# Designing a minibinder for a Bacteroidaceae glycosyl transferase family 28 C-terminal domain-containing protein

Target sequence: MIFVTVGTQPNGFLRCLKEVENLIDTYGITEEVVAQIGYTNFLTDKFTTIPFTGENEFKEYIKKASVIITHAGSGAIFSSIKLGKRIIAMARLHDFNEMADNHQTELVKKLSDGGYIIDGTYSLVDAWPKLEKFVPRANDFQCDIVPVLDKYMSDLMK

Starting binder: GLEEIKERLHEAVKEAMKTGDKEEIKKILKKVVDEIVEESGIKDEKKKRKMKKEALRFLKDFVEDEPNNYEMLIVSFDVSLEVIAKVAKRLA

Predicted complex (target, then binder):
């Protein structure tokens, strides 16, 4: 199954969910899609939506997923990396009134350059083919991810 | 040091999650970041303020994501605090 999570920010993440619909239509995806949509006001007949999960249910969705499509919340990303998942992440963008600035794009770019995730910020359709060659980095998360986060934080302080 | 700070954070987050209190977790993160940055030795007040701001923003993203996921939060916080402490020490 494909697991989608957009987090729990009060303004939702409509663009992500619409992009999932577009992804399904474009590639004729028949695999089950389950999306945790939080506060997003969204209705679809193309996939299953759930507003919120408990901790155990969330872990089980991540574990079962063949692909994870996620907002750029660090918790969802790091949990998925730790379990060795193929991940497409979508950063919230200022131009779409999704966030006050574009700071999530820098994190997503650093993790993508490091080979941990695929950057789907601007298009899930464009990101989807990159899964074919993506090899999950399911090593010791605490040891392997620290250099990427160090560079990200250091760049913010420039 | 840092391990004591991590232990205090873990206990405080565990207690706050019993009630689902995201705002309490954010207050705890602010205290922890302030302590790490103040102990780092950064003397430039502008750098110190910026480091506190950016570090706290990074940690708060975890809380907005999945507030009911204690184990995910504490692993993410531990890694992030180690990074924050290393970067702050280099700026000193």
């Amino acid at each position: 199954m494909i697991f989608v999570t957009v987090g729990t920010q009060p303004n939702g993440f409509l663009r992500c969910l619409k992009e999932v619909e577009n992804l399904i239509d474009t590639y004729g995806i028949t695999e089950e899609v389950v999306a945790q949509i939080g506060y997003t006001n969204f209705l679809t007949d193309k996939f299953t939506t759930i507003p919120f999960t408990g901790e155990n249910e969330f872990k089980e969705y991540i574990k079962k997923a063949s692909v994870i499509i996620t907002h750029a919340g660090s918790g969802a990303i790091f949990s998925s990396i730790k379990l060795g998942k193929r991940i497409i992440a979508m950063a919230r963008l200022h131009d779409f009134n999704e966030m006050a600035d574009n700071h999530q794009t820098e994190l997503v770019k650093k993790l993508s350059d490091g080979g941990y995730i695929i950057d789907g910020t601007y298009s899930l359709v464009d990101a989807w083919p990159k899964l074919e060659k993506f090899v999950p980095r399911a090593n010791d998360f605490q040891c392997d991810i620290v250099p990427v986060l160090d560079k990200y934080m250091s760049d913010l302080m420039k | 040091g840092l391990e004591e700070i991590k232990e205090r954070l873990h206990e405080a987050v565990k207690e706050a999650m019993k009630t689902g209190d995201k705002e309490e977790i954010k207050k705890i993160l602010k205290k922890v970041v302030d302590e790490i940055v103040e102990e780092s030795g950064i003397k430039d007040e502008k750098k110190k303020r910026k480091m506190k701001k950016e570090a706290l923003r990074f940690l708060k993203d975890f809380v907005e994501d999945e507030p009911n996921n204690y184990e995910m939060l504490i692993v993410s916080f531990d890694v992030s605090l180690e990074v924050i402490a290393k970067v702050a020490k280099r700026l000193a």

All structures and binding changes here are computational predictions, not measurements.

## Binder helix 3 and neighboring positions

Round 1 swaps binder arginine 57 to histidine. The arginine forms a salt bridge with target Asp101 and rests against target His103. On a quick pass, the swap seems about neutral for predicted binding, and it is not kept. Histidine retains the His103 contact without the salt bridge, which suggests that this charge pair contributes little.

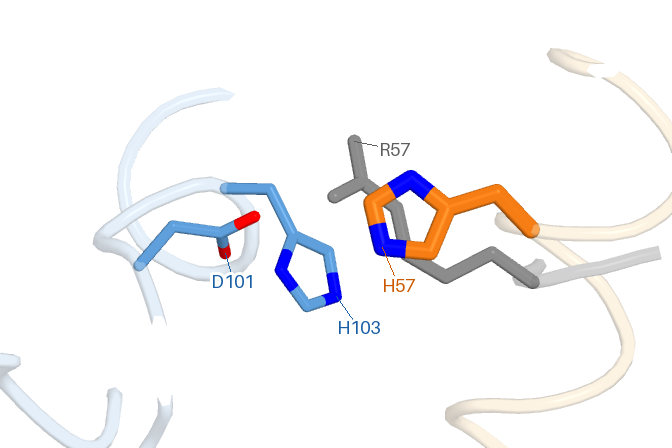
Arginine 57 to histidine near target Asp101 and His103, with the old side chain gray, the new one orange and target residues blue. Each close-up shows one of several predicted models, with close polar atoms joined by dashes; the text follows the consensus of the predictions, so the two can differ.

Round 2 changes binder phenylalanine 62 to tryptophan and valine 87 to proline. Phe62 lies against target Ser74, Gly75 and Phe78, while Val87, in helix 4, meets target Asp150 and Met153. Here the pair sharply lowers predicted binding and is dropped. No reliable bound structure emerges. Proline may disrupt the helix, or tryptophan may be too large for its site.

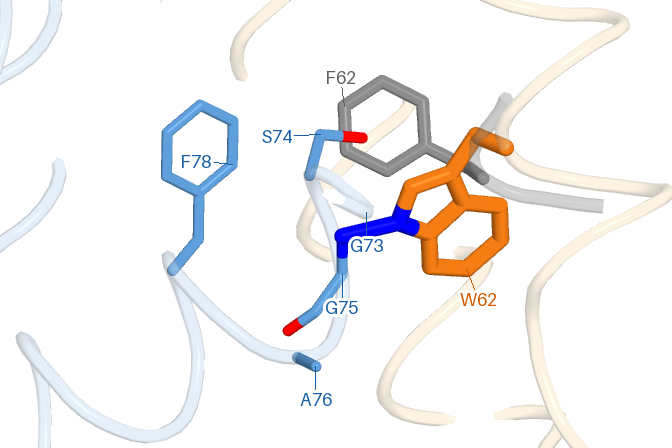
Phenylalanine 62 to tryptophan beside target Ser74, Gly75 and Phe78.

## The binder loop and flanking helices

Round 3 swaps binder asparagine 68 to leucine, at a loop position that only grazes target Glu55. With leucine in place, the modelled binder plausibly binds better, and it becomes the best design so far. Leucine also only grazes Glu55, so the contacts do not explain the gain.

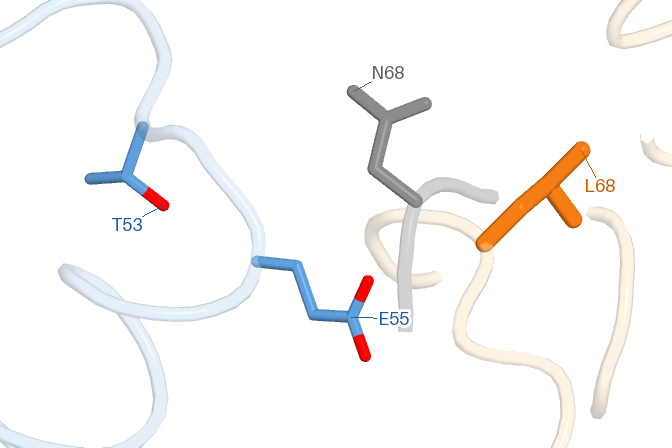
Asparagine 68 to leucine near target Thr53 and Glu55.

Round 4 changes valine 83 to tryptophan and arginine 90 to threonine in binder helix 4. Val83 sits against target Val146, Leu149 and Asp150. Arg90 forms a salt bridge with Asp150 and a hydrogen bond with target Ser154. The effect is lower predicted affinity, so neither swap stays. Tryptophan reaches target Met153 and hydrogen-bonds to Asp150 and the Leu149 backbone, but threonine makes no lasting contact. Losing arginine's polar links may outweigh the additions, or the large ring may fit poorly.

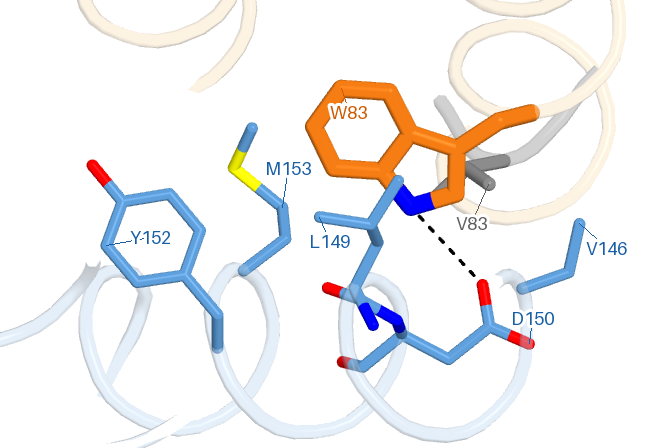
Valine 83 to tryptophan among target Val146, Leu149, Asp150 and Met153.

Round 5 changes binder glutamate 54 to tyrosine, asparagine 69 to phenylalanine and valine 75 to phenylalanine. The old residues touch target Leu156, Glu55 and Phe141 respectively, with Asn69 making a hydrogen bond. This variant is expected to gain affinity, and all three swaps carry forward. Tyr54 stays on Leu156, Phe69 spreads across target Gly54, Glu55 and Phe58, and Phe75 meets target Lys82. The rings probably bury more surface, though no single one can be credited.

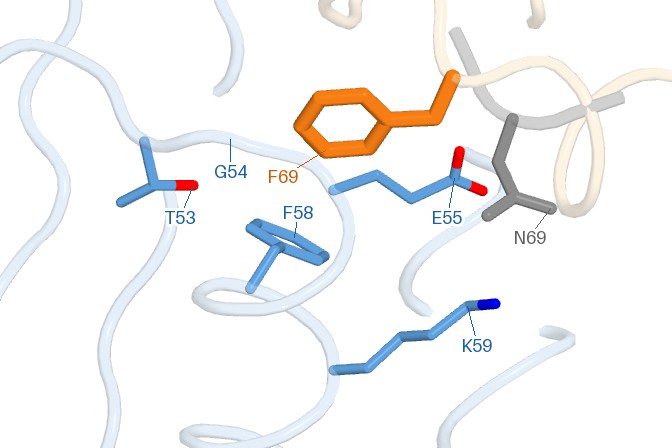
Asparagine 69 to phenylalanine beside target Gly54, Glu55 and Phe58.

Round 6 swaps binder phenylalanine 58 to tryptophan and glutamate 66 to aspartate. Phe58 contacts target Leu107, Tyr152 and Met153. Glu66, in the loop, hydrogen-bonds to target Ser74 and the Gly75 backbone, and through its own backbone to target Thr8. Applied to the best design so far, the pair favors modelled binding and is adopted. Trp58 trades Leu107 for target Leu149. Asp66 keeps the Thr8 and Gly75 bonds and replaces the Ser74 bond with ones to target His71 and the Ala76 backbone. The shorter acid may sit better against these backbone NH groups, and the larger ring may fill its hydrophobic site more fully.

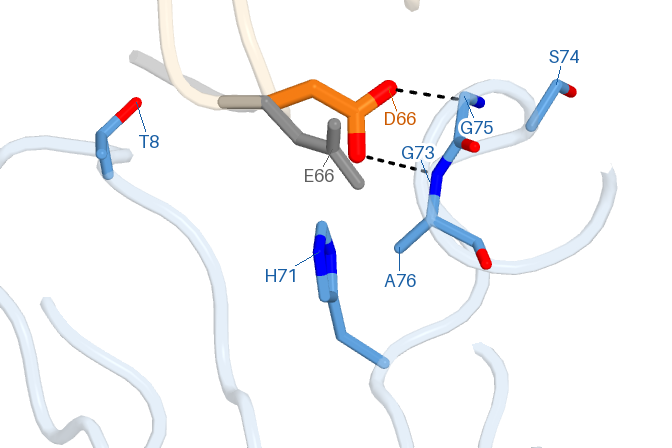
Glutamate 66 to aspartate among target Thr8, His71, Ser74, Gly75 and Ala76.

## Binder helix 2

Round 7 swaps binder lysine 31, which has no lasting contact with the target, to glutamate. The charge reversal seems to leave predicted binding about the same and is not kept. Glutamate makes no contact either, which probably explains the indifference, although binder Asp66 loses its bond to target Ala76.

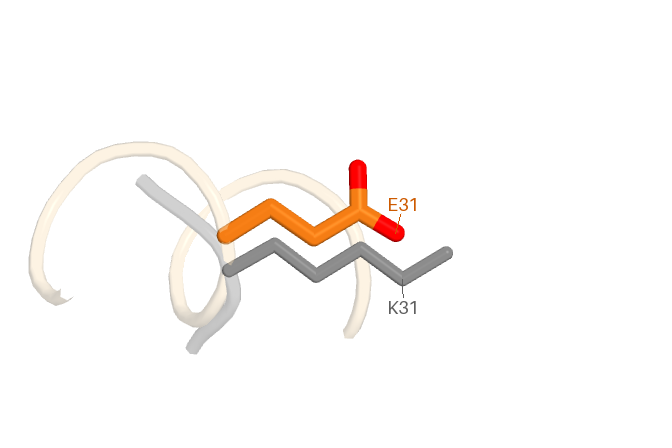
Lysine 31 to glutamate, with no target residue close enough to draw.

## The target's polar loops and hydrophobic patch

Round 8 changes binder aspartate 65 to asparagine and valine 83 to tyrosine. Asp65, at the end of helix 3, hydrogen-bonds to target Gln9 and Gln104 and pairs backbone to backbone with Thr8. Val83 touches target Leu149. Here predicted binding falls steeply, and both swaps are discarded. Of those hydrogen bonds, Asn65 keeps only the one to Gln9, and binder Arg57 and Asp61 lose their packing against target His103. Tyr83 adds bonds to the target's Leu149 and Met153 backbone. Removing the charge may weaken the polar network, while the bulky ring may shift the binder.

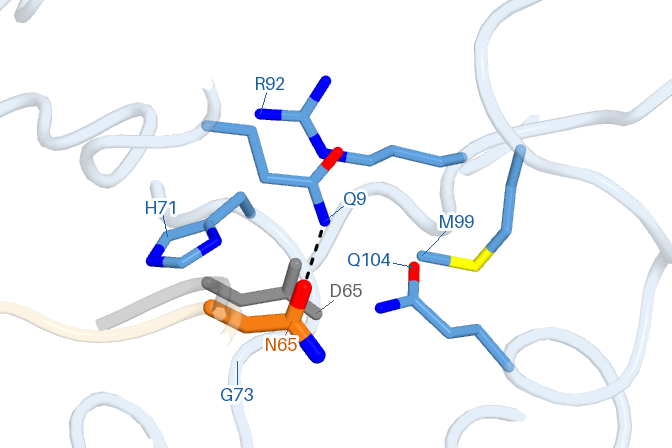
Aspartate 65 to asparagine near target Gln9, His71, Arg92 and Gln104.

Round 9 swaps binder aspartate 66 to proline and arginine 90 to threonine. Asp66 bonds to target Thr8, His71, Gly75 and Ala76, and Arg90 to target Asp150 and Ser154. With these in place, the binder is predicted to bind far worse, and they are set aside. The model finds no dependable placement. Proline has neither a carboxylate nor a backbone NH, and threonine is short and uncharged, so two polar anchors probably fail together.

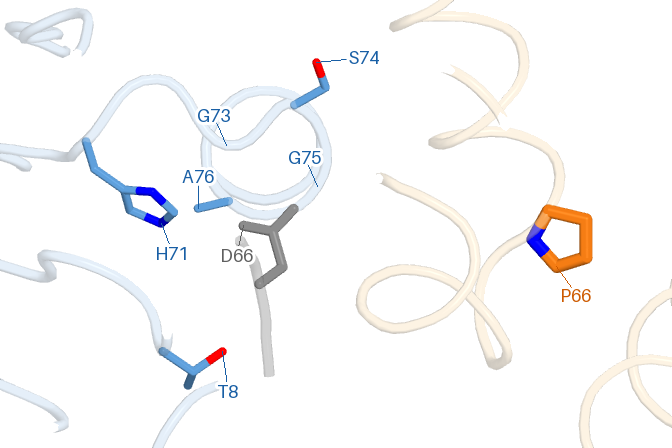
Aspartate 66 to proline, laid onto the earlier design's pose near target Thr8, His71 and Gly75.

Round 10 changes binder tyrosine 54 to leucine, alanine 55 to valine and valine 79 to leucine. Tyr54 rests on target Leu156, Ala55 brushes target Met153, and Val79 meets target Phe78 and Phe141. Together the swaps lower computed affinity, and none is kept. Leu54 adds target Met157, Val55 settles against Met153, and Leu79 extends to target Ile145 and Leu149. Contacts increase, so they offer no clear explanation for the loss.

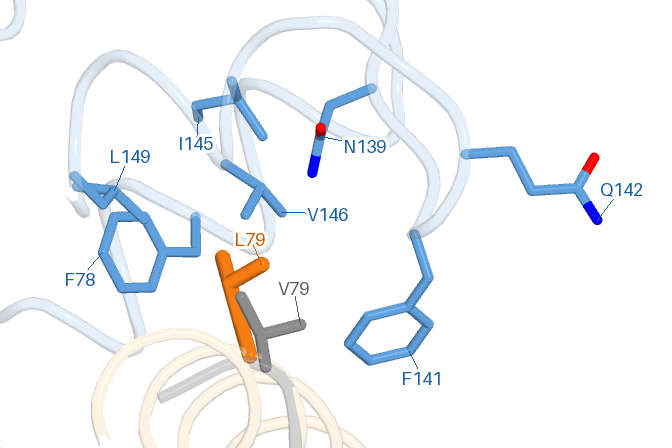
Valine 79 to leucine among target Phe78, Phe141, Ile145 and Leu149.

Round 11 swaps binder aspartate 66 to tyrosine and serine 76 to tyrosine. Asp66 holds the hydrogen bonds around target His71 and Gly75, while Ser76 only skims target Gly75 and Phe78. The variant is expected to lose much of its affinity and is dropped. Tyr66 lies against target Phe58 with none of the aspartate's bonds, and binder Asp65 loses its backbone link to target Thr8. Tyr76 gains contacts with target Phe78 and Ser79, but these apparently cannot replace the loop's network.

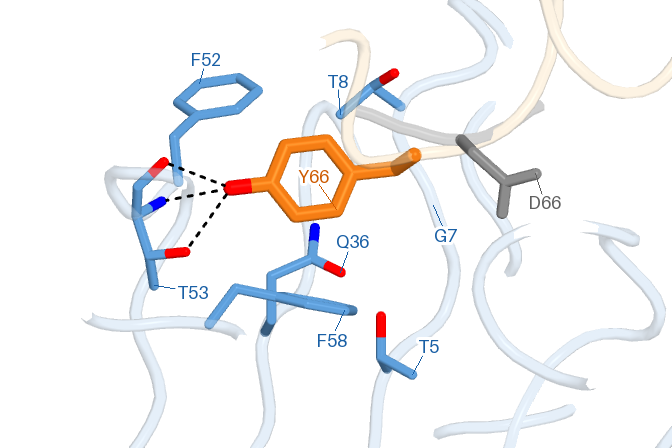
Aspartate 66 to tyrosine near target Thr8, Gln36 and Phe58.

## Binder helix 4 and neighboring positions

Round 12 changes binder glutamate 71 to threonine, valine 83 to proline and lysine 86 to leucine. Val83 contacts target Leu149. Glu71 is only marginally in touch with target Glu55 and Lys59, as is Lys86 with target Val146 and Asp150. Applied to the best design so far, the set strongly disfavors predicted binding and is not adopted. No trustworthy complex results. A mid-helix proline is the likeliest cause, though it is not tested alone.

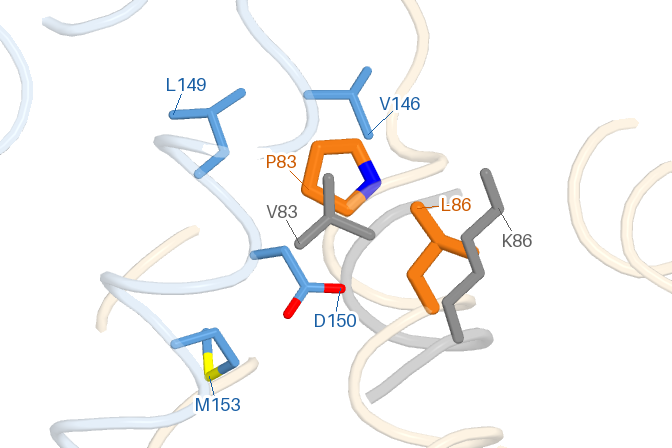
Valine 83 to proline and lysine 86 to leucine, laid onto the earlier design's pose near target Val146, Leu149 and Asp150.

Round 13 swaps binder valine 79 to methionine and leucine 91 to valine. Val79 sits against target Phe78 and Phe141, and Leu91 against target Met157. The pair seems to hurt modelled binding and is left behind. Met79 additionally reaches target Leu149, Val91 loses touch with the target, and binder Arg57 loses a salt bridge to target Glu106. As with leucine, a longer side chain at 79 may fit less well, but both come with other swaps.

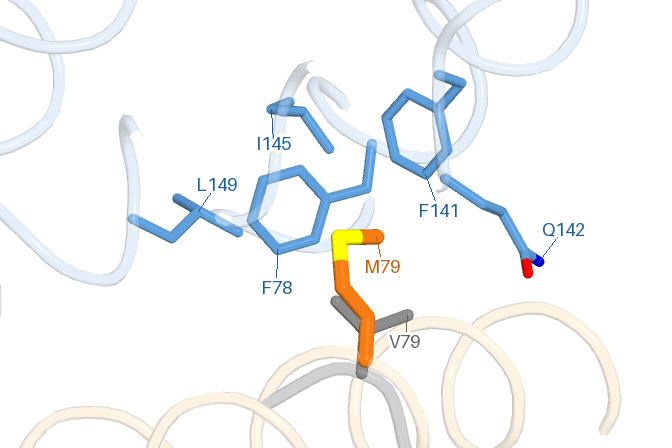
Valine 79 to methionine near target Phe78, Phe141 and Leu149.

Round 14 changes binder methionine 51 to leucine and valine 79 to isoleucine. Met51, in helix 3, touches target Met153 and Met157, and Val79 touches target Phe78 and Phe141. Here predicted binding rises, giving a new best design so far. Both residues keep their partners, binder Asp65 gains contacts with target His71 and Arg92, and binder Leu91 leaves Met157. Unlike leucine or methionine, isoleucine preserves valine's branching next to the backbone, which may suit position 79. The gain could equally come from Leu51.

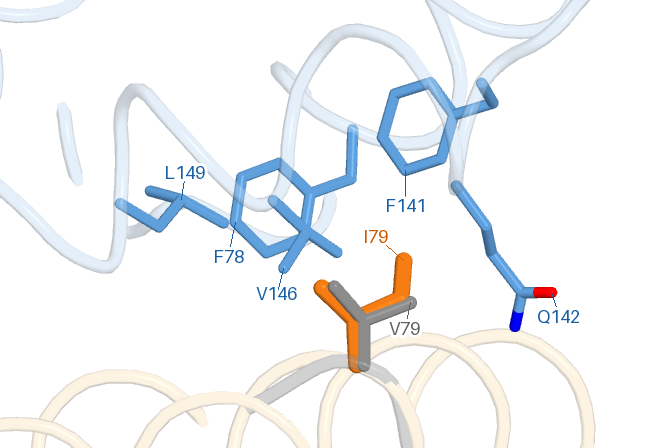
Valine 79 to isoleucine beside target Phe78 and Phe141.

Round 15 swaps binder phenylalanine 62 to tyrosine, proline 67 to histidine and methionine 72 to asparagine. Phe62 contacts target Ser74, Gly75 and Phe78, and Pro67 rests on target Thr8. Met72 lies against target Phe58 and Gly75, with a backbone bond to target Glu55. With these swaps the modelled binder plausibly binds worse, so they are not kept. His67 adds target Gln36 and Phe58, but Tyr62 loses Gly75, and Asn72 trades its contacts for a hydrogen bond to target Ser79. Binder Asp65 and Asp66 also lose bonds to target Thr8 and His71 respectively. More polar residues may seat the loop less snugly.

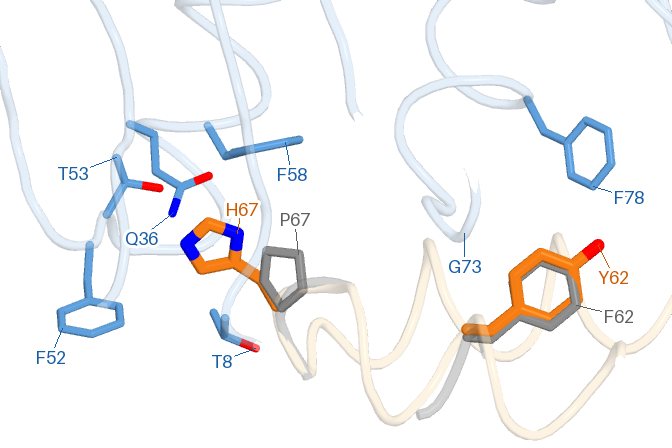
Proline 67 to histidine and phenylalanine 62 to tyrosine near target Thr8, Gln36, Phe58 and Phe78.

## The whole interface

The best design overall comes from round 14 and combines the swaps of rounds 3, 5, 6 and 14. Its interface is confidently modelled, and its predicted binding is far better than the starting binder's.

Final binder: GLEEIKERLHEAVKEAMKTGDKEEIKKILKKVVDEIVEESGIKDEKKKRKLKKYALRWLKDFVEDDPLFYEMLIFSFDISLEVIAKVAKRLA

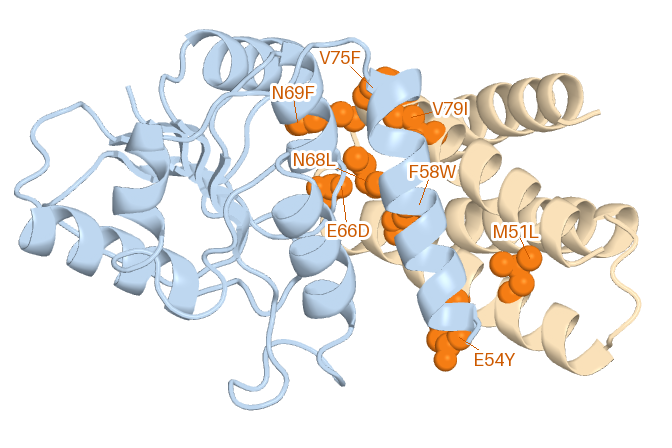
The final complex, with the target pale blue, the binder pale orange and side chains that differ from the start as orange spheres.

The predictions favor a small acidic anchor surrounded by hydrophobic packing, although most swaps are tested only in combination. Binder Asp65 and Asp66 supply the anchor, bonding to target Thr8, His71, Gly75, Arg92 and Gln104. Around it, binder Phe62, Phe69 and Met72 cover target Phe58, Gly75 and Phe78, and Phe75 and Ile79 meet target Phe78 and Phe141. The target helix from Leu149 to Met157 suits nonpolar and aromatic partners, here binder Leu51, Tyr54, Trp58, Val83 and Val87, with Arg90 pairing with target Asp150.

The predictions argue against removing the acids at binder positions 65 and 66, shortening Arg90, or putting proline in helix 4. They also lean against large rings at 83, leucine or methionine at 79, and replacing Phe62 or Met72. Extra contacts alone do not reliably improve predicted binding, especially when the loop's hydrogen bonds are lost.